# Mutating a minibinder against a Sneathiella type III effector

The target was a type III effector protein from Sneathiella, or possibly one domain of it.

Target sequence: MNIHAASPQIQTLTLSHTFHVSAERLFDAWTDPSLVAQWFGPAGFTLSGAETDLTVGGAYRFRMQPPEGEAFDHYGVYKVIDRPSRLAFTWILENQSCEGSDDLNCETLVTLDFIEKGDKTELVITHEGLPTEKAREGHTFGWTSSLECLEQMIG

The starting design was a helical minibinder of 78 residues.

Starting sequence: SREEEVRRALRELGIKNEEQIRFIARQFMGAYRYLKREYGPTFEEALSALKEFVEKYGSAVAYYIYLHLYEELRRRLR

Predicted structure:
């Protein structure tokens, strides 16, 4: 009966939040390094480096510097750039292989949809390719926390 | 060392990737040193918070473990 247990269950999360700004302003908060630096990361962190090539196939790398300890990066490649309505990029899970892969880093995909509704914009985050249910739950926690920081910055 | 103690605890929780273990342990030690200076948690309190987070969310979200540790310890120390 356990036929579905023969291969790993790839996880997808979807969440949304409504912001009181235009889609263009919200899109720019995700793509402009000077804006990313203002919201992306826990309190006390600084963005010590940001490199973006905002073209399809271009790389992004945001270096996070904790108040104590070693810097680390968030990085990937842009897949879709349709300003202001859609942004998609890969998201590398460092030192986490996908099930059935020899790679030490699991590549996942994040898609942002910016949906204008009057003077508000709904951001829908879809994060695909997560290797486990725990990874899905943890990223739900992380994206929720990040969106709270974004709301505080953007208004 | 205390960092070796953290790595041992992570292995006991079932994390198998040694590079991930080293990364999480380094981030934990940084967070612990910072929070100790500001709020004074014991090492045991900080390690307990890390274990709870890893049990709940696994190790795939190492960045969010660091965020969770800061927020949980700040909450507990108020």
């Amino acid at each position: 009966m356990n036929i579905h247990a023969a291969s790993p269950q790839i996880q997808t999360l979807t969440l949304s939040h409504t912001f009181h700004v235009s889609a263009e302003r919200l899109f720019d908060a995700w793509t402009d390094p000077s804006l990313v630096a203002q919201w992306f990361g826990p309190a006390g962190f600084t963005l010590s480096g940001a490199e973006t090539d905002l073209t399809v196939g271009g790389a992004y790398r945001f270096r996070m510097q904790p108040p104590e300890g070693e810097a680390f990066d968030h990085y990937g490649v842009y897949k879709v750039i349709d300003r202001p309505s859609r942004l998609a990029f890969t998201w590398i899970l460092e030192n986490q292989s996908c099930e059935g892969s020899d790679d030490l880093n699991c590549e996942t995909l994040v898609t942002l949809d910016f949906i204008e509704k009057g003077d508000k914009t709904e951001l829908v985050i879809t994060h695909e390719g997560l290797p486990t249910e725990k990874a899905r739950e943890g990223h739900t926690f992380g994206w929720t926390s990040s969106l709270e920081c974004l709301e505080q910055m953007i208004g | 060392s205390r960092e070796e103690e953290v790595r041992r605890a992570l292995r006991e929780l079932g994390i198998k990737n040694e590079e991930q273990i080293r990364f999480i342990a380094r981030q934990f030690m940084g967070a612990y040193r910072y929070l100790k200076r500001e709020y004074g948690p014991t090492f045991e309190e900080a390690l307990s918070a890390l274990k709870e987070f890893v049990e709940k969310y696994g190790s795939a979200v190492a960045y969010y473990i660091y965020l969770h540790l800061y927020e949980e310890l700040r909450r507990r120390l108020r």

The site on the target comprised a helical stretch from Lys134 to Cys149, strand residues including Phe72, His74 and Trp91, and loops around Pro42, Glu68 and Gln96. All structures and changes in binding described here came from computation, not experiment.

Each trial started from the best design so far, and its mutations were kept only where stated. Mutated residues belong to the binder, and their partners to the target.

## Trial 1: S59P and L67W

Loop residue Ser59 had no steady partner, while Leu67 in helix 4 lay against Pro42. In the prediction, the pair seemed to help binding, and both were kept. Pro59 remained free of stable contacts, but Trp67 reached Gly41, Pro42, Phe141, Ser145, Ser146 and Cys149. The indole plausibly filled space between the target's loop and helix, though proline may also have stiffened the binder.

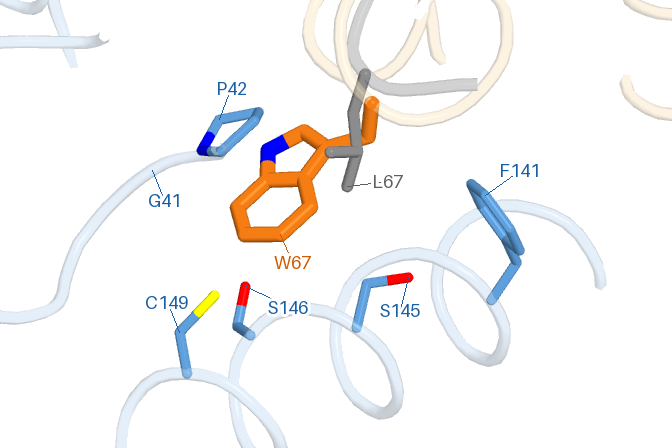
L67W beside target Pro42, Phe141 and Cys149, with the old side chain gray, the new one orange and target residues blue. In every panel, a dashed line is a polar contact in that particular model; the text goes by what most predictions agree on, which may be fewer bonds.

## Trial 2: H68Y

His68 in helix 4 rested on Phe141. Computationally, the binder carrying H68Y bound more favorably, and it became the best design so far. Tyrosine had the same partner, so its larger ring probably just covered that nonpolar surface better.

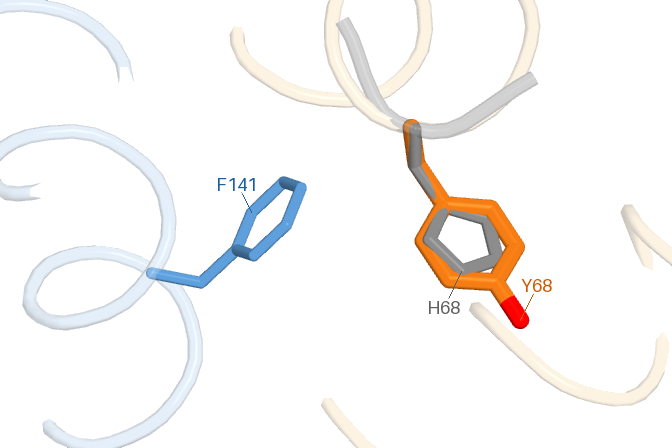
H68Y beside target Phe141.

## Trial 3: G58Y and A60K

In the loop before helix 4, Gly58 grazed Lys134, and Ala60 lay against Gln96, hydrogen bonding to it through its backbone. The variant was predicted to bind far worse. It could not be placed confidently, leaving no contacts to interpret. The turn may have needed glycine's flexibility or lacked room for two large side chains.

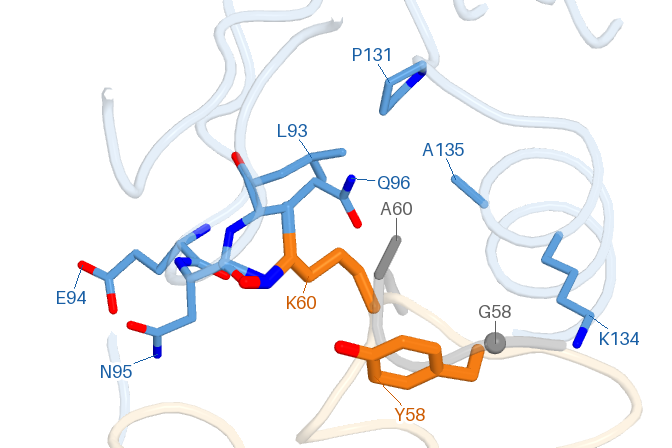
A60K and G58Y near target Gln96, Lys134 and Ala135.

## Trial 4: Q20R, V61I and A62F

Gln20 in helix 2 hydrogen bonded to the Asn95 backbone, loop residue Val61 touched Ala135, and Ala62 in helix 4 brushed Gln96. The set was classed as reducing predicted affinity. Arg20 kept the hydrogen bond, Ile61 met Gly138, and Phe62 found no steady partner. The binder's Phe23 lost target Phe72, suggesting that the added bulk shifted the fit.

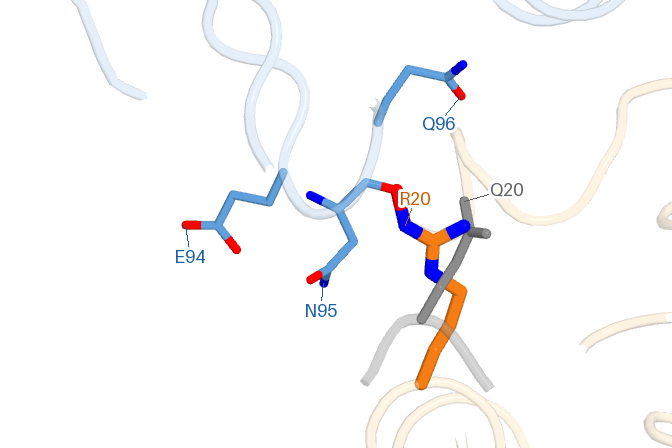
Q20R near target Glu94, Asn95 and Gln96.

## Trial 5: P59S, V61L and Y68H

Pro59 lightly touched Gln96, Val61 met Ala135, and Tyr68 lay on Phe141. The combination appeared to hurt modelled binding badly. Ser59 had no stable partner, Leu61 met Gly138 and His139, and His68 scarcely reached Phe141. The binder's Tyr64 and Trp67 also lost target His139 and Ser146, respectively. Undoing H68Y probably explained part of the loss.

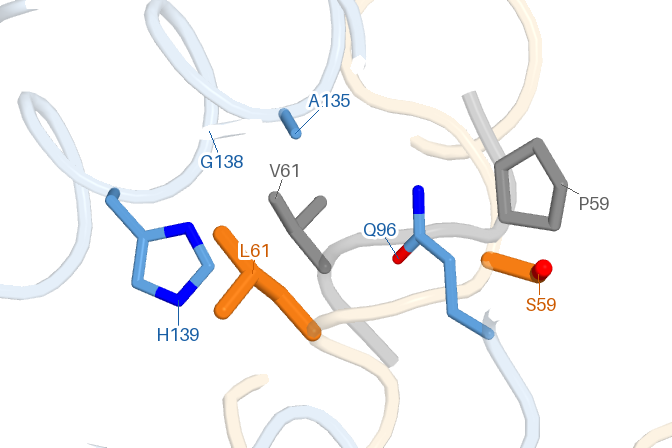
V61L and P59S near target Gln96, Gly138 and His139.

## Trial 6: Q20D, Y64F and Y70R

Gln20 bonded to the Asn95 backbone. In helix 4, Tyr64 covered Gly138, His139 and Gly142, while Tyr70 skimmed Ala43. Computed binding was comparable to that of the best design so far, which stayed in place. Asp20 lost the hydrogen bond, Arg70 remained marginal, and Phe64 kept the tyrosine's partners and added Phe141. The ring at position 64 seemed to matter more than its hydroxyl.

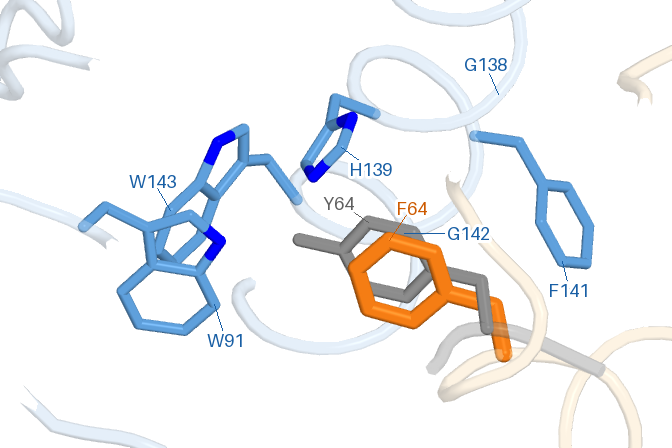
Y64F beside target Gly138, His139, Phe141 and Gly142.

## Trial 7: Q27T, A60V and Y64D

Gln27 in helix 2 brushed Glu70 and Phe72, Ala60 sat against Gln96, and Tyr64 covered the target helix. This variant was expected to bind worse. Thr27 had no steady contact, and Val60 only grazed Gln96 and Ala135. Asp64 hydrogen bonded to His139 but left Gly138 and Gly142. Glycines leave a flat patch on a helix, which a ring probably suited better than a short carboxylate.

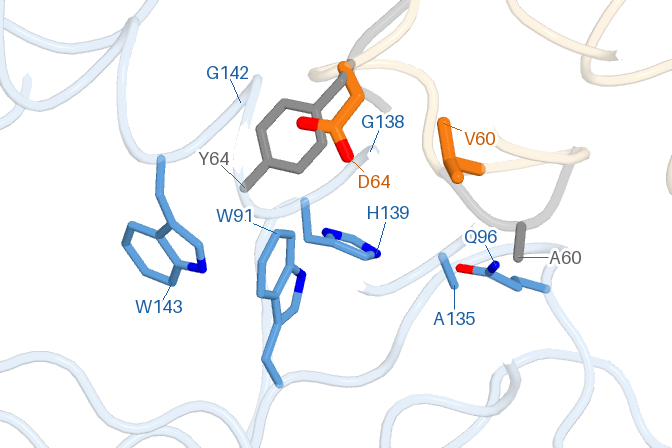
Y64D and A60V near target Gln96, Gly138, His139 and Gly142.

## Trial 8: A60V

Here only Ala60, the neighbor of Gln96, changed. The prediction classed the mutation as affinity-neutral, and it was not kept. Val60 touched Gln96, Pro131 and Ala135 but lacked the backbone hydrogen bond, perhaps an even trade. This pointed to Y64D or Q27T as the cause of the preceding loss.

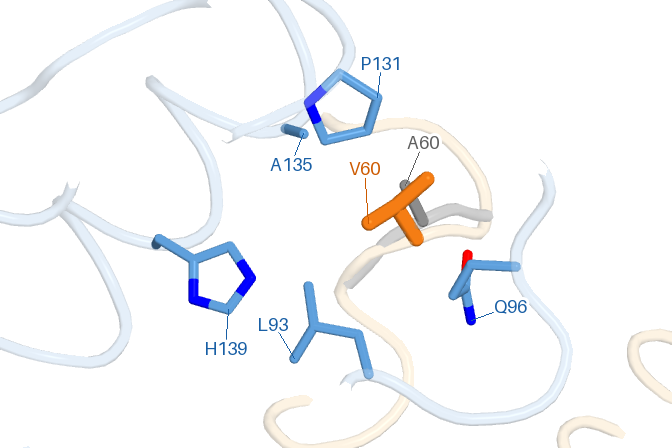
A60V near target Gln96, Pro131 and Ala135.

## Trial 9: Q20E, Y57F and E71R

Gln20 bonded to the Asn95 backbone, Tyr57 in helix 3 lay on Glu137, Gly138 and Phe141, and Glu71 in helix 4 had no steady partner. Together the mutations seemed to improve predicted binding, and all were carried forward.

Glu20 touched Gln96 and bonded to the Ser97 backbone, while Phe57 kept the same partners. Arg71 lay against Phe141, hydrogen bonded to Ser145 and formed a salt bridge with Glu148. The binder's Tyr63 also gained a hydrogen bond to target His139. Reversing the charge near Glu148 was an attractive explanation, but was never tested alone.

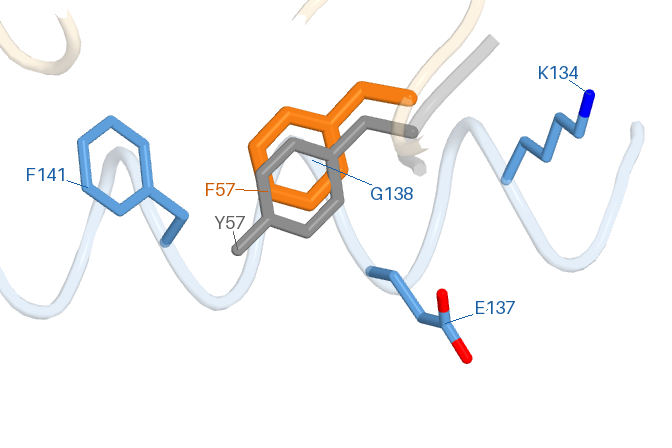
Y57F beside target Glu137, Gly138 and Phe141.

## Trial 10: V61D

Val61 now sat against Gly138 and His139. Computationally, the V61D binder fared far worse. Aspartate left both and only brushed Qln96's side of the site, and the binder's Tyr63 exchanged its bond to target His139 for one to the Gly41 backbone. A carboxylate is costly to shield from water, which probably made it a poor fit here.

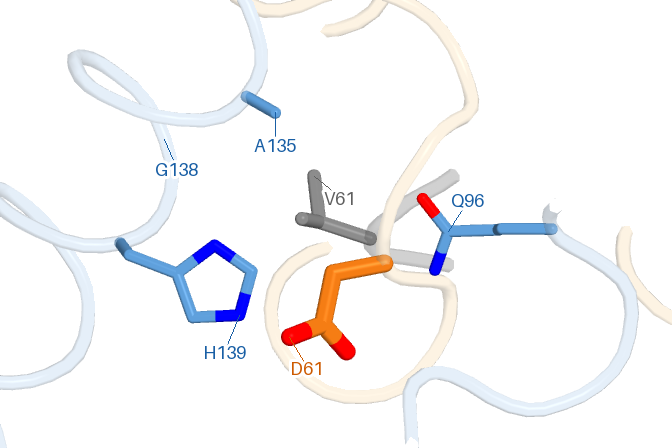
V61D near target Gln96, Gly138 and His139.

## Trial 11: R26H, Y63F and Y64F

Arg26 in helix 2 grazed Glu70. Tyr63 in helix 4 lay on Phe72 and His74 and bonded to His139, while Tyr64 covered Gly138, His139, Phe141 and Gly142. The variant was predicted to bind much more weakly. His26 touched Glu70, and Phe64 lost Phe141. Phe63 kept its packing and added Phe40, but had no hydroxyl for His139. Since Y64F had appeared in a neutral trial, suspicion fell on Y63F or R26H.

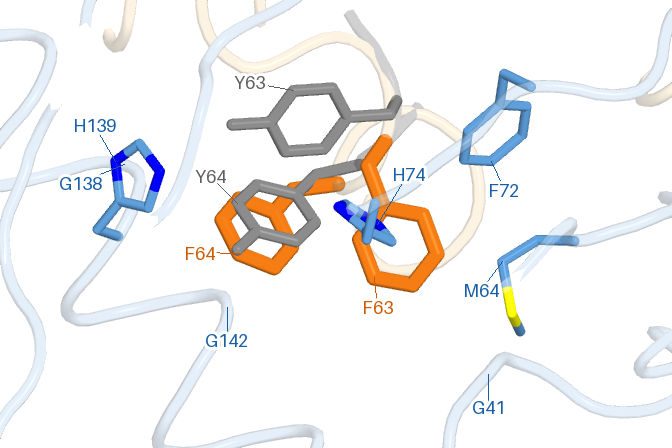
Y63F and Y64F near target Phe72, His74, His139 and Gly142.

## Trial 12: E20V, Q27S and Y70A

Glu20 contacted Gln96 and the Ser97 backbone, Gln27 bonded to the Glu70 backbone, and Tyr70 touched Ala43. The set was classed as enhancing predicted affinity and became the best design so far. Val20 settled against Asn95, while Ser27 and Ala70 had no steady partners. The contacts alone did not explain the gain, though valine may have fitted that loop without the cost of a charge.

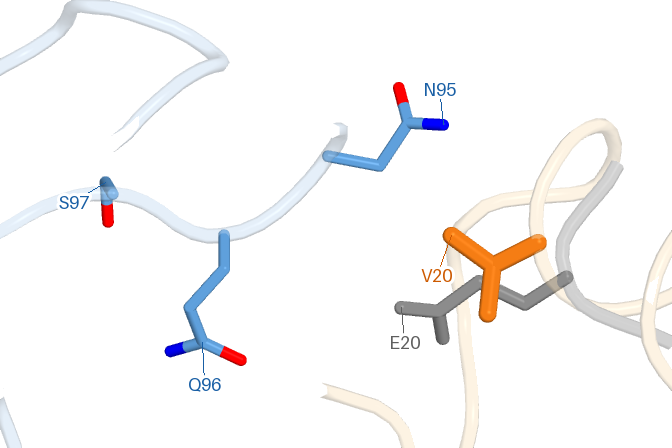
E20V near target Asn95, Gln96 and Ser97.

## Trial 13: E55D, G58S and Y64I

The backbone of Glu55 in helix 3 bonded to Lys134, which Gly58 also brushed, and Tyr64 covered the glycine patch. These mutations appeared very damaging to modelled binding, and no reliable placement emerged. Losing either the turn's glycine or the flat ring could have been responsible.

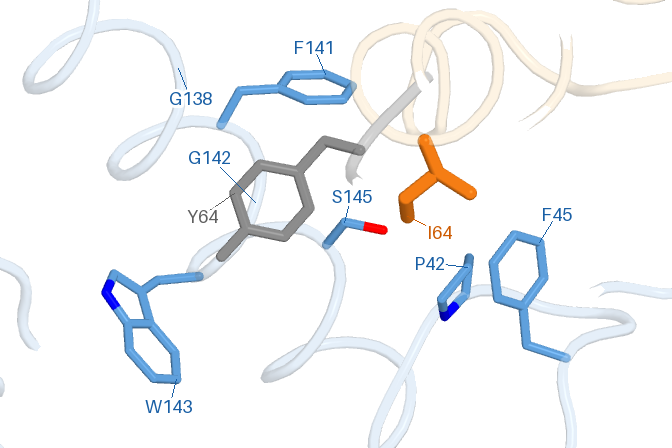
Y64I near target Gly138, Phe141 and Gly142.

## Trial 14: K56Y, G58W and Y66V

Lys56 in helix 3 skimmed Lys134 and Glu137, Gly58 grazed Lys134, and Tyr66 in helix 4 lay against Pro42, Phe45 and Pro67. Computed binding was far less favorable, and the binder's position was uncertain. Gly58 had again been replaced, and valine was probably too short to span the tyrosine's partners.

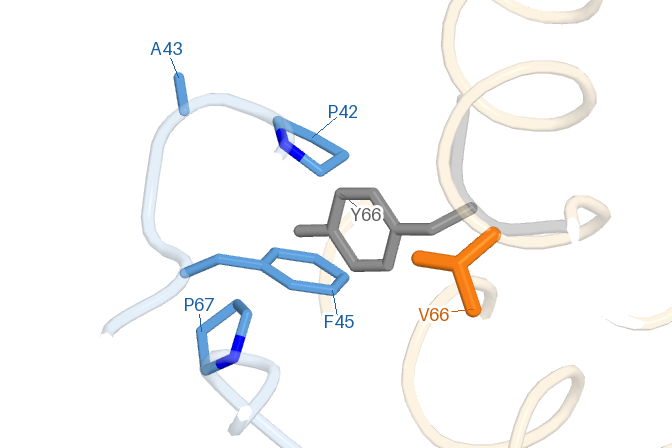
Y66V near target Pro42, Phe45 and Pro67, with the variant laid onto the earlier design's pose.

## Trial 15: N17T, Y34K and Y66L

Loop residue Asn17 brushed Asn95, Tyr34 in helix 2 rested on Pro67, and Tyr66 met Pro42, Phe45 and Pro67. The variant was expected to bind far worse, again without a trustworthy pose. Aromatic rings stack well against proline, so removing both rings around Pro67 was a plausible cause.

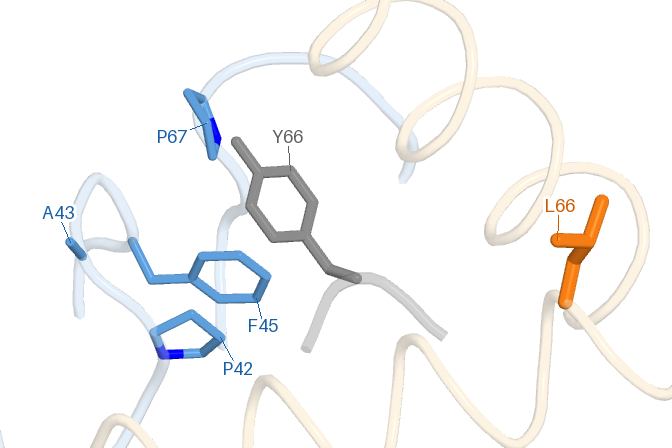
Y66L near target Pro42, Phe45 and Pro67, with the variant laid onto the earlier design's pose.

## Trial 16: V20E and Y63L

Val20 touched Asn95, while Tyr63 lay on Phe72 and His74 and hydrogen bonded to Trp91 and His139. The pair was classed as lowering predicted affinity. Glu20 reached Leu104 and the Ser97 backbone. Leu63 met Gly41, Pro42, Phe45 and Phe72 but made neither hydrogen bond. The binder's Arg22 and Arg33 lost salt bridges while its Arg26 gained one, suggesting that helix 2 had shifted.

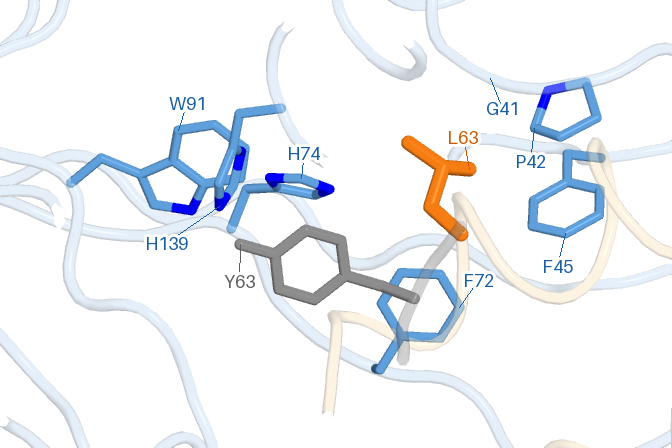
Y63L near target Pro42, Phe72, Trp91 and His139.

## Trial 17: V20E

This time only Val20, against Asn95, changed. The mutation seemed to hurt predicted binding severely. Glu20 touched Leu104 instead, and the binder's Tyr63 lost target His74 and both hydrogen bonds. Valine thus mattered in this background, perhaps by keeping the binder seated, although an earlier improved design had carried glutamate. Because the loss exceeded that with Y63L included, the preceding result could not be blamed on leucine.

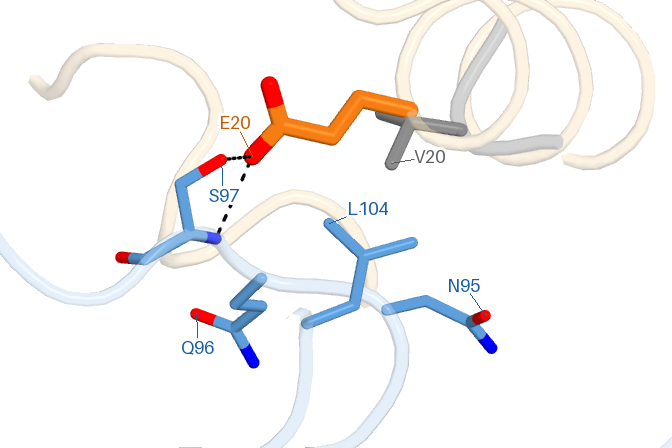
V20E near target Asn95, Ser97 and Leu104.

## What the target wants from a binder

The best design overall came from trial 12 and carried Q20V, Q27S, Y57F, S59P, L67W, H68Y, Y70A and E71R. It was predicted to bind far better than the start, with a confidently modelled interface.

Final sequence: SREEEVRRALRELGIKNEEVIRFIARSFMGAYRYLKREYGPTFEEALSALKEFVEKFGPAVAYYIYWYLARELRRRLR

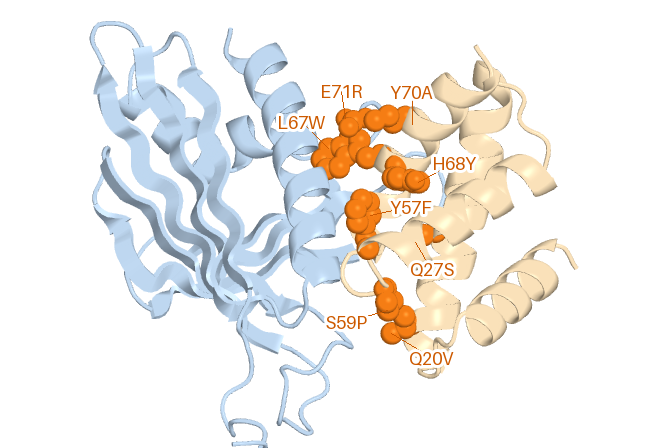
The final complex, with the target pale blue, the binder pale orange and side chains that differ from the start as orange spheres.

The predictions favored an aromatic face against the target's helix: binder Phe57, Tyr68 and a ring at position 64 around target Phe141, with binder Trp67 reaching across to Pro42. They also favored keeping binder Tyr34 and Tyr66 against target Pro67, and binder Phe23 and Tyr63 against target Phe72. The hydroxyl of Tyr63 bonded to target Trp91 and His139, though its contribution was never isolated.

At the edges, the favored design paired binder Arg22 with target Glu70, Arg33 and Arg37 with Glu68, and Arg71 with Glu148. Valine suited binder positions 20 and 61, while positions 27 and 70 could be small.

The predictions argued most directly against aspartate at binder position 61 and, in the final background, glutamate at 20. Replacing Gly58, or removing the rings at 64 or 66, also looked risky, although those mutations always came with others.